Biochemist: The target is a bacterial flavodoxin-like domain-containing protein: MKTAVIYYSRTGHSKRIAQAIGESLGVEPMNIKQKPKLSDVDLLFVVGGIYGGKSSPDLQSYMINVKNDQVNKAALVTSCMSKNTKQNEIRIVMKLNGIDVAEEEFICQGNFLFFGKGHPSDEDVNNAVAFANRMLAKQSMS

The starting nanobody, numbered sequentially, is: EVQLVESGGGVVQPGGSLRLSCVASRIIFRIDQIAWYRQTPGNQRDWLATITDSGRTYYADSVKGRFTVSRDNAKNTVYLQMNSLRPEDTALYYCRDPRNDYWGQGTLVTVSS

The two are predicted to dock like this:
């Protein structure tokens, strides 16, 4: 089984989460700004933030070009500045491209010690890693 | 080629403790990051915990607060301290190097009254 982790990060929050997932899964996370090419990926983790209620335009533009012959299944990992916000645009684009997107989505709760400047807590990072390992286990069963 | 070797499994009563060890089969190989898994008959291997080369740790919900992963770099060894053991913790326990996909043979832990 081939896994991959991609991220887009302006503030470092998504990068921190992607790095932790990559460490646990034994893969190097890839920044979408470097336009990585994906091939033969069985499970892709897409780590991104939500700002103004939407995924970043850069992440949306990258994902439009990712097809189901490159990626079989995906799971979304949302780094938060706002609680309970999902990567809805990314999910829609990937489904339109024929990629099987896991219904369960990880949503980072955030540590908002300073409003507007919240960071993922160590607990949020741990829970993201636990989510990734659960998704990997489910994919290995299919 | 490198194999990982687990030890420290055994039989304990509910509420008991065990410490598992993970070492490399070759002395020259420096253990990088290590993940612990367990497996019951007829089921897939479940991820439990990971420790990175820098000592960062991650835990599955099922063991968080009861199990602690640690490392001793001078001994090139990773440990899994298991406390407050329950019958459902009965399993074959493996360590893995996820980057190289090296596995151990497993060590059996049995928790029964």
């Amino acid at each position: 089984m081939k896994t991959a982790v991609i991220y887009y990060s302006r503030t470092g929050h998504s990068k921190r989460i992607a790095q932790a997932i990559g460490e646990s899964l034994g893969v190097e996370p890839m920044n979408i700004k470097q336009k990585p090419k994906l091939s033969d990926v069985d499970l892709l983790f897409v780590v991104g933030g939500i700002y103004g209620g939407k995924s970043s335009p850069d992440l949306q533009s990258y994902m439009i070009n990712v097809k189901n012959d490159q990626v079989n299944k995906a799971a979304l990992v949302t780094s938060c500045m706002s609680k309970n916000t999902k990567q809805n645009e990314i999910r829609i684009v990937m489904k339109l491209n024929g990629i099987d997107v896991a219904e369960e989505e990880f949503i980072c709760q955030g540590n908002f010690l300073f409003f507007g400047k919240g960071h993922p807590s160590d607990e949020d990072v741990n829970n993201a890693v636990a989510f990734a390992n659960r998704m990997l286990a489910k994919q290995s069963m299919s | 080629e490198v194999q990982l070797v687990e030890s420290g499994g055994g039989v304990v009563q509910p509420g008991g403790s065990l410490r598992l060890s993970c070492v490399a089969s070759r002395i020259i190989f420096r253990i990088d990051q290590i993940a612990w898994y367990r497996q019951t008959p007829g089921n897939q291997r479940d991820w439990l915990a990971t420790i990175t080369d820098s000592g960062r740790t991650y835990y599955a919900d099922s063991v968080k607060g009861r199990f602690t992963v640690s490392r001793d770099n001078a001994k090139n060894t990773v440990y899994l301290q298991m406390n407050s053991l329950r019958p459902e913790d009965t399993a074959l326990y493996y360590c893995r190097d996820p980057r190289n996909d090296y596995w151990g043979q497993g060590t059996l832990v049995t928790v029964s009254s």

Structural biologist: All structures and binding effects here are computed predictions, with no experimental measurements behind them.

Biochemist: The binder's R99, in CDR3, only grazes the target's G26. Would R99E strengthen the grip?

Structural biologist: No, it is predicted to weaken it greatly, and the mutant has no reliable docked position. Losing so faint a contact hardly explains that, though the added negative charge may be unwelcome.

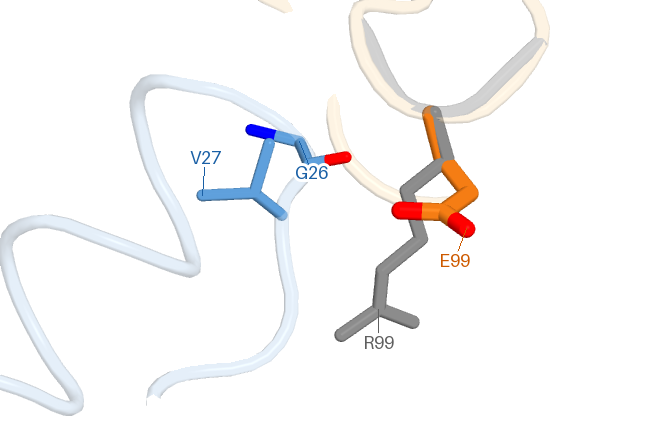
R99E is laid onto the parent's pose near target G26 and V27, with the old side chain gray, the new one orange and target residues blue. Dashes in these pictures mark polar contacts in a single prediction; the text goes by what most predictions agree on, which may be fewer bonds.

Biochemist: In CDR1, Q33 rests against target E23 and hydrogen-bonds to its backbone. Which binds more tightly, Q33Y or the parent sequence?

Structural biologist: The parent, by prediction. The mutant's placement is uncertain, perhaps because a rigid aromatic ring needs more room than this spot offers.

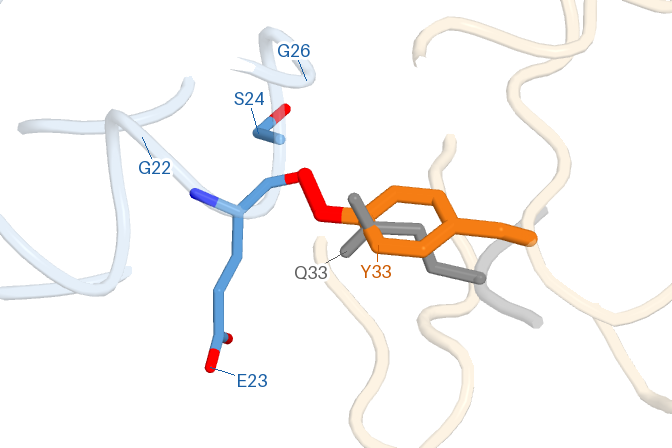
Q33Y is shown with target G22, E23, S24 and G26.

Biochemist: The backbone of Y59, in CDR2, hydrogen-bonds to target N126. Does Y59N improve, impair or maintain binding?

Structural biologist: It likely impairs it, and the model cannot settle on a pose. Asparagine has the same backbone groups, so that bond alone doesn't explain the loss. The ring may help hold this stretch in shape.

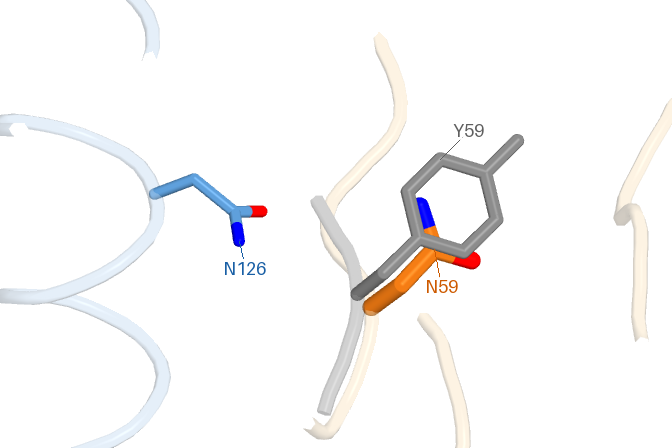
Y59N is shown with target N126.

Biochemist: T50, also in CDR2, sits against target S24 and hydrogen-bonds to it. Would T50G tighten the hold?

Structural biologist: No, the predicted hold is far weaker, with no dependable pose. Glycine removes both the hydroxyl and the methyl, probably costing a polar partner and a close fit together.

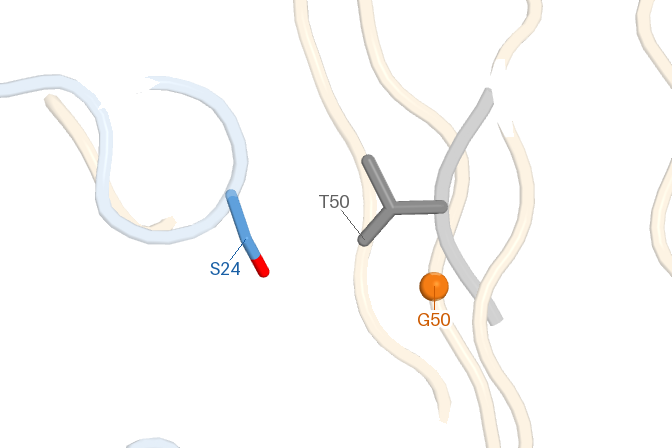
T50G is shown with target S24.

Biochemist: CDR2's Y58 lies against target A20 and V129 and hydrogen-bonds to E23. How does Y58N compare with the parent sequence?

Structural biologist: The parent is expected to bind much more tightly, and the mutant doesn't dock convincingly. A short polar amide is probably a poor cover for those two nonpolar side chains.

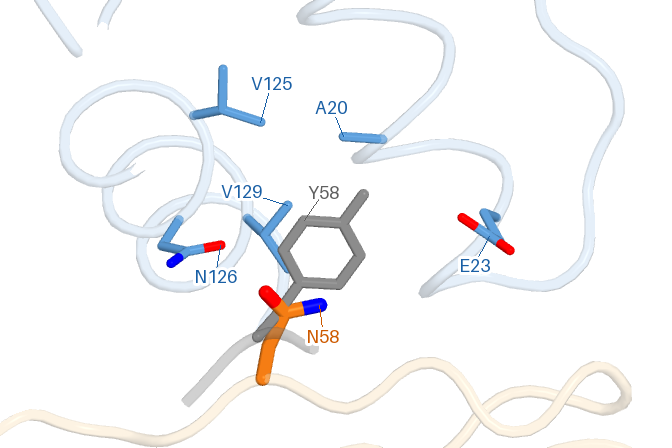
Y58N is shown with target A20, E23, V125, N126 and V129.

Biochemist: Back to Q33 and its bond to the backbone of target E23. What do you estimate for Q33G?

Structural biologist: It likely improves binding, so this mutant becomes the parent sequence. Glycine makes no consistent contact with the target, so no new interaction accounts for the gain. Glutamine's bulk may cost more than its hydrogen bond repays.

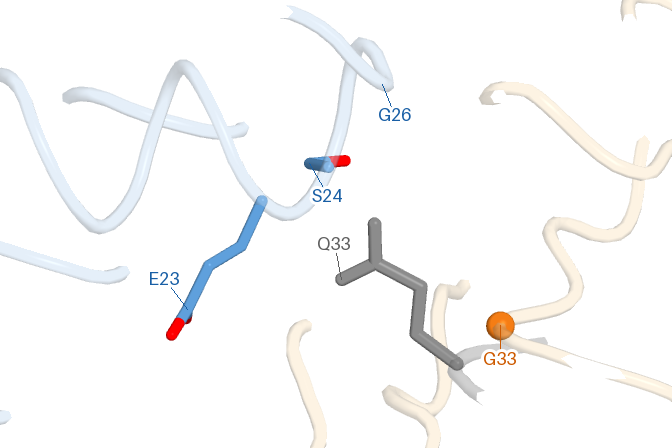
Q33G is shown with target E23, S24 and G26.

Biochemist: R56, in CDR2, forms a salt bridge with target E23. Would R56N strengthen binding?

Structural biologist: No, predicted binding stays roughly where it is, and the parent stands. N56 only brushes E23, while the binder's framework residue K64 gains a salt bridge to target E123. The new pair may compensate, or the original may be worth little.

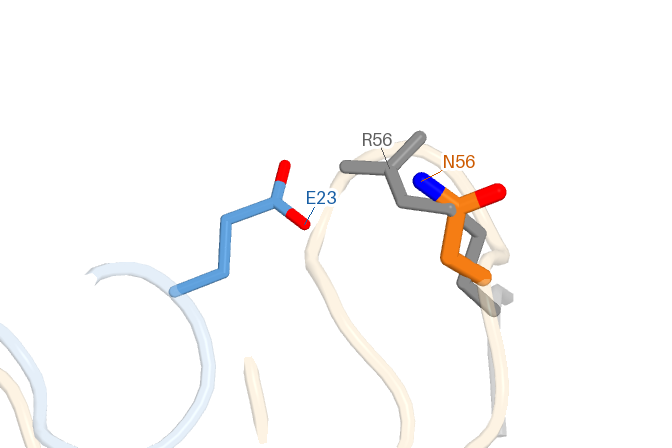
R56N is shown with target E23.

Biochemist: Take Y58W together with R96S. Y58 touches target A20, V129 and E23, while R96, in CDR3, has no lasting target contact. Which binds better, mutant or parent?

Structural biologist: The parent, by a wide predicted margin, and the mutant has no trustworthy pose. Tryptophan may be too large, or R96 may support its own loop. Paired swaps can't tell us which.

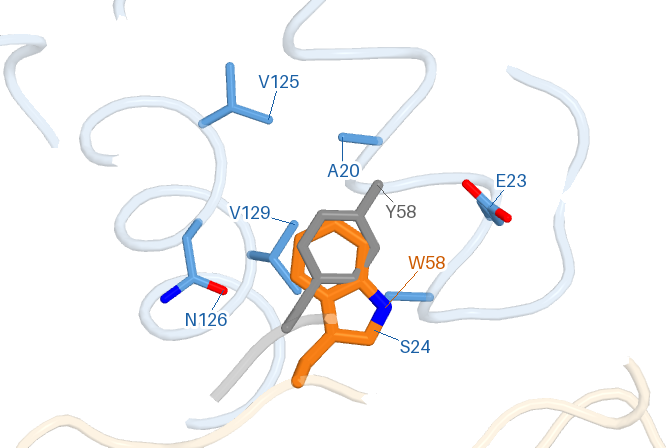
Y58W is shown with target A20, E23, S24, V125, N126 and V129.

Biochemist: Y58F removes just the hydroxyl that bonds to target E23. Better, worse or unchanged?

Structural biologist: Likely about unchanged, so tyrosine stays. F58 loses the hydrogen bond but still covers A20 and V129. Set beside Y58N, this suggests that the ring does most of the work.

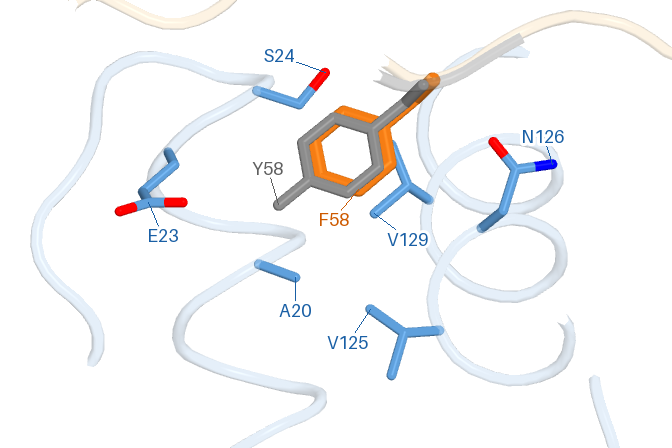
Y58F is shown with target A20, E23, S24, V125, N126 and V129.

Biochemist: T52, in CDR2, nestles against target E23. Would T52Y give a firmer grip?

Structural biologist: No, the computed grip is far weaker, and no clear binding arrangement emerges. Threonine already reaches the target helix, so a large ring probably crowds it.

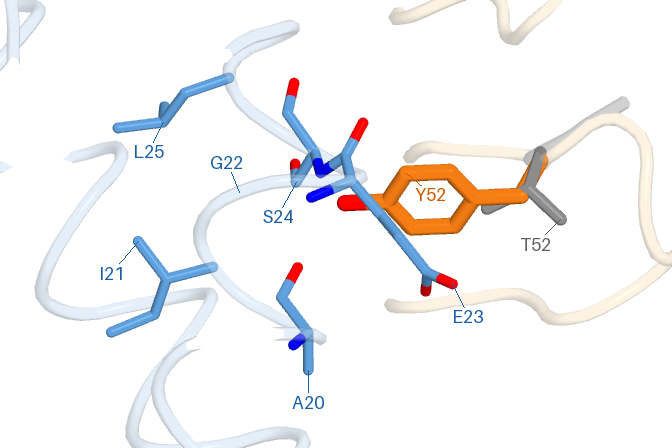
T52Y is laid onto the parent's pose beside target A20, I21, G22, E23, S24 and L25.

Biochemist: Return to R99 and its light touch on target G26. How does R99L compare with the parent sequence?

Structural biologist: The parent is predicted to bind far better, and the mutant can't be placed reliably. Leucine is neutral, so an added negative charge cannot explain both swaps here. Arginine may contribute through its positive charge or by shaping CDR3, but the contacts leave that open.

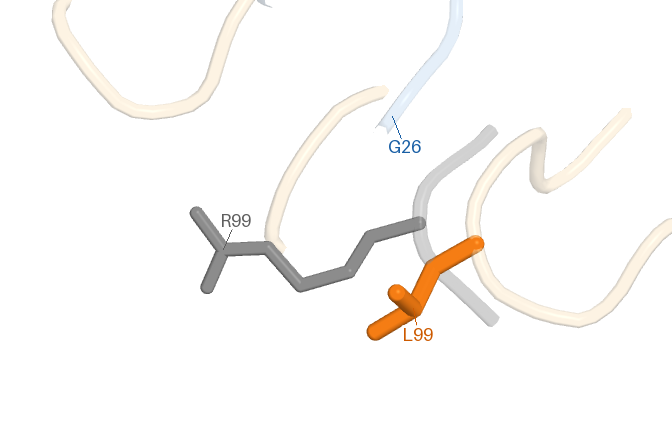
R99L is shown with target G26.

Biochemist: What is your estimate for T52S, where threonine leans on target E23?

Structural biologist: It likely improves binding, and joins G33 in the parent sequence. Serine still touches E23. It keeps the hydroxyl and sheds a methyl, which may ease a tight fit, consistent with the tyrosine result.

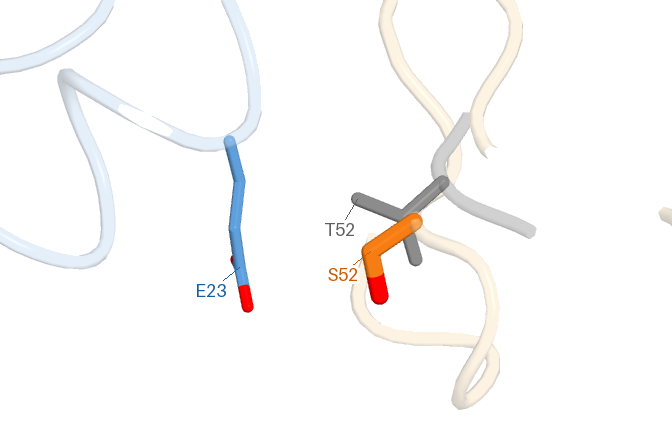
T52S is shown with target E23.

Biochemist: With S52 now against target E23, would S52F strengthen binding?

Structural biologist: No, predicted binding drops sharply, and the pose becomes uncertain. Both aromatic swaps here fare alike, which points to size as the problem, whether or not the ring carries a hydroxyl.

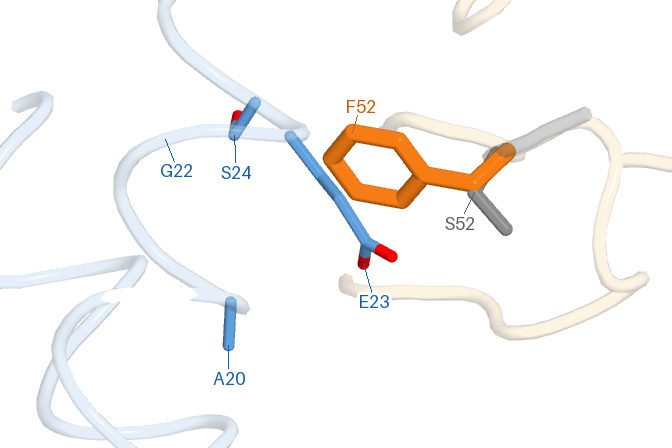
S52F is laid onto the parent's pose beside target A20, G22, E23 and S24.

Biochemist: Consider R56Q with Y59F. R56 pairs with target E23, and Y59's backbone bonds to N126. Does the mutant or the parent bind more tightly?

Structural biologist: The parent, by a large computed margin. Q56 makes no lasting contact, F59 keeps the backbone bond, and the binder's K64 gains the bridge to E123. In CDR3, P98 loses touch with target S24 and L25, so the binder may have shifted. R56N gives up the same salt bridge with little predicted effect, so that loss alone seems insufficient, and neither swap can be singled out.

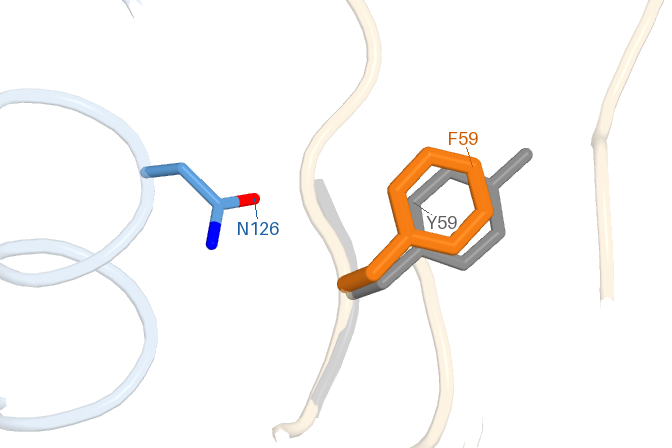
Y59F is shown with target N126.

Biochemist: R56T with Y58P alters both the bridge to target E23 and the ring over A20 and V129. What do you expect?

Structural biologist: Binding is likely much impaired, and the model finds no convincing complex. Proline removes the ring's broad surface and may distort the strand. That fits Y58N, though T56 could contribute too.

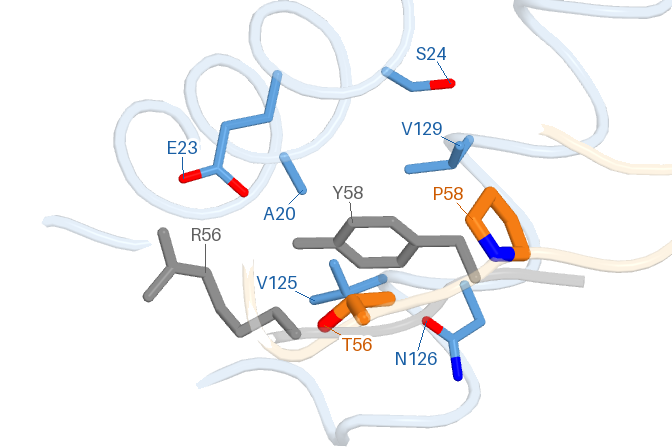
Y58P and R56T are shown with target A20, E23, S24, V125, N126 and V129.

Biochemist: Would G33N with R56Y strengthen the grip? G33 makes no regular contact, and R56 has its bridge to target E23.

Structural biologist: Yes, the predicted gain is large, and both swaps enter the parent sequence. N33 rests against E23, and Y56 lies against target R16. The binder's framework W47 gains a hydrogen bond to S24 and Y58 reaches V125, while P98 loses L25.

Asparagine, shorter than glutamine, may fill the space without crowding. Tyrosine plausibly suits R16 because an aromatic ring can lie along an arginine, where another arginine would be repelled. Neither swap is isolated, so the credit belongs to the pair.

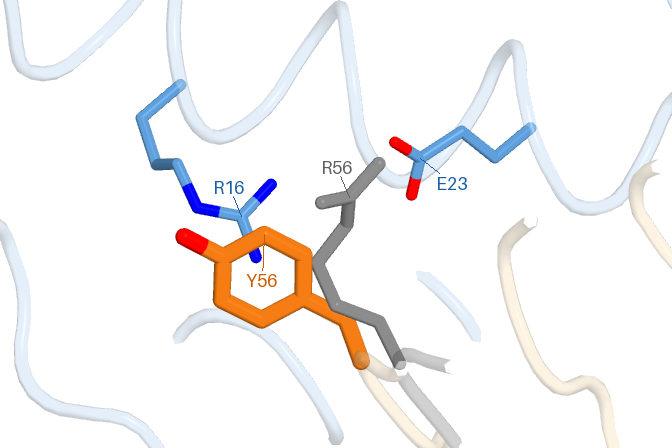
R56Y is shown with target R16 and E23.

Biochemist: T50 still touches and hydrogen-bonds to target S24. How does T50S compare with the parent sequence?

Structural biologist: The parent is predicted to bind more tightly. S50 keeps both interactions and P98 gains contact with target G26, but W47 loses its bond to S24. Threonine's methyl may keep this cluster aligned, which would also fit the glycine result.

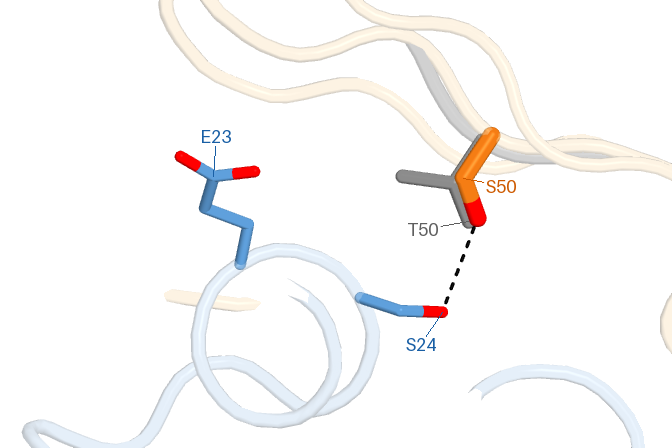
T50S is shown with target E23 and S24.

Biochemist: N33 sits against target E23. Does N33D improve, impair or maintain binding?

Structural biologist: It likely impairs it severely, leaving no credible pose. Aspartate is nearly the same shape as asparagine, so repulsion between its negative charge and E23 is the probable cause.

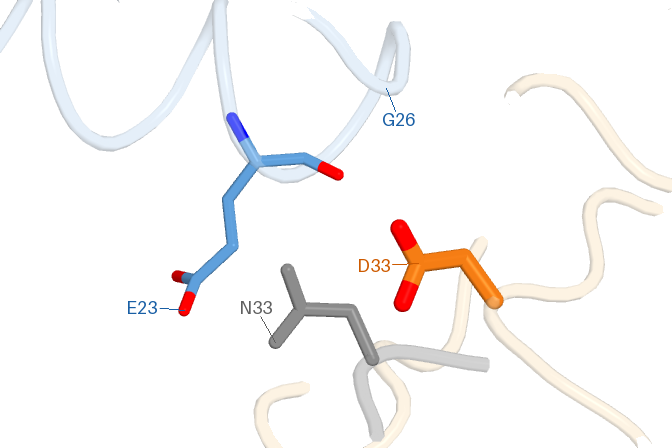
N33D is shown with target E23 and G26.

Biochemist: Which design comes out best overall?

Structural biologist: The one carrying Q33N, T52S and R56Y relative to the start. It is predicted to bind far better than the starting nanobody, with a confidently modelled interface.

Its sequence is: EVQLVESGGGVVQPGGSLRLSCVASRIIFRIDNIAWYRQTPGNQRDWLATISDSGYTYYADSVKGRFTVSRDNAKNTVYLQMNSLRPEDTALYYCRDPRNDYWGQGTLVTVSS

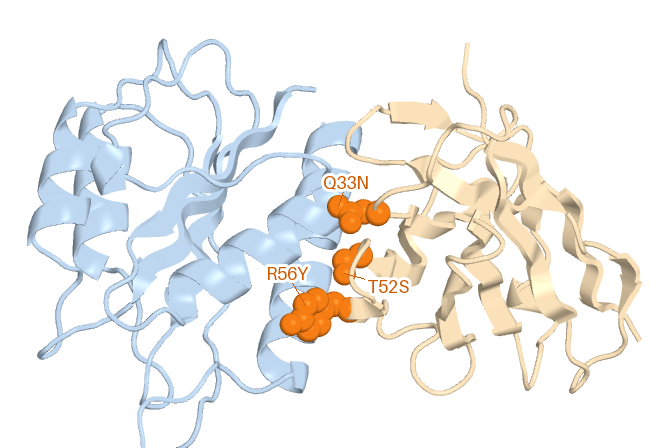
The whole final complex is shown with the target pale blue, the binder pale orange and the side chains that differ from the start as orange spheres.

Biochemist: So what does this target want from a binder?

Structural biologist: The predictions favor a binder that spans two helical stretches of the target, around E23 and V129. The binder's Y58 links them, covering A20, V125 and V129 and hydrogen-bonding to R16 and E23. Phenylalanine looks comparable there in an earlier parent. W47 also spans both, touching V129, A130 and N133 and sharing S24 with T50, where threonine is preferred to serine or glycine.

Around target E23, they favor small, uncharged side chains: serine at binder position 52, and asparagine at 33, paired with a tyrosine at 56 that meets R16. Y59's backbone holds N126, K64 pairs with E123 and P98 touches S24. Framework Q44 bonds to the backbone of A137 and touches M141. No swap probes Q44, W47, K64 or P98, so their importance is inferred from contacts alone.

The predictions argue against bulky rings at 33 or 52, a negative charge at 33, giving up the ring at 58 or 59, and replacing R99, however little it appears to touch.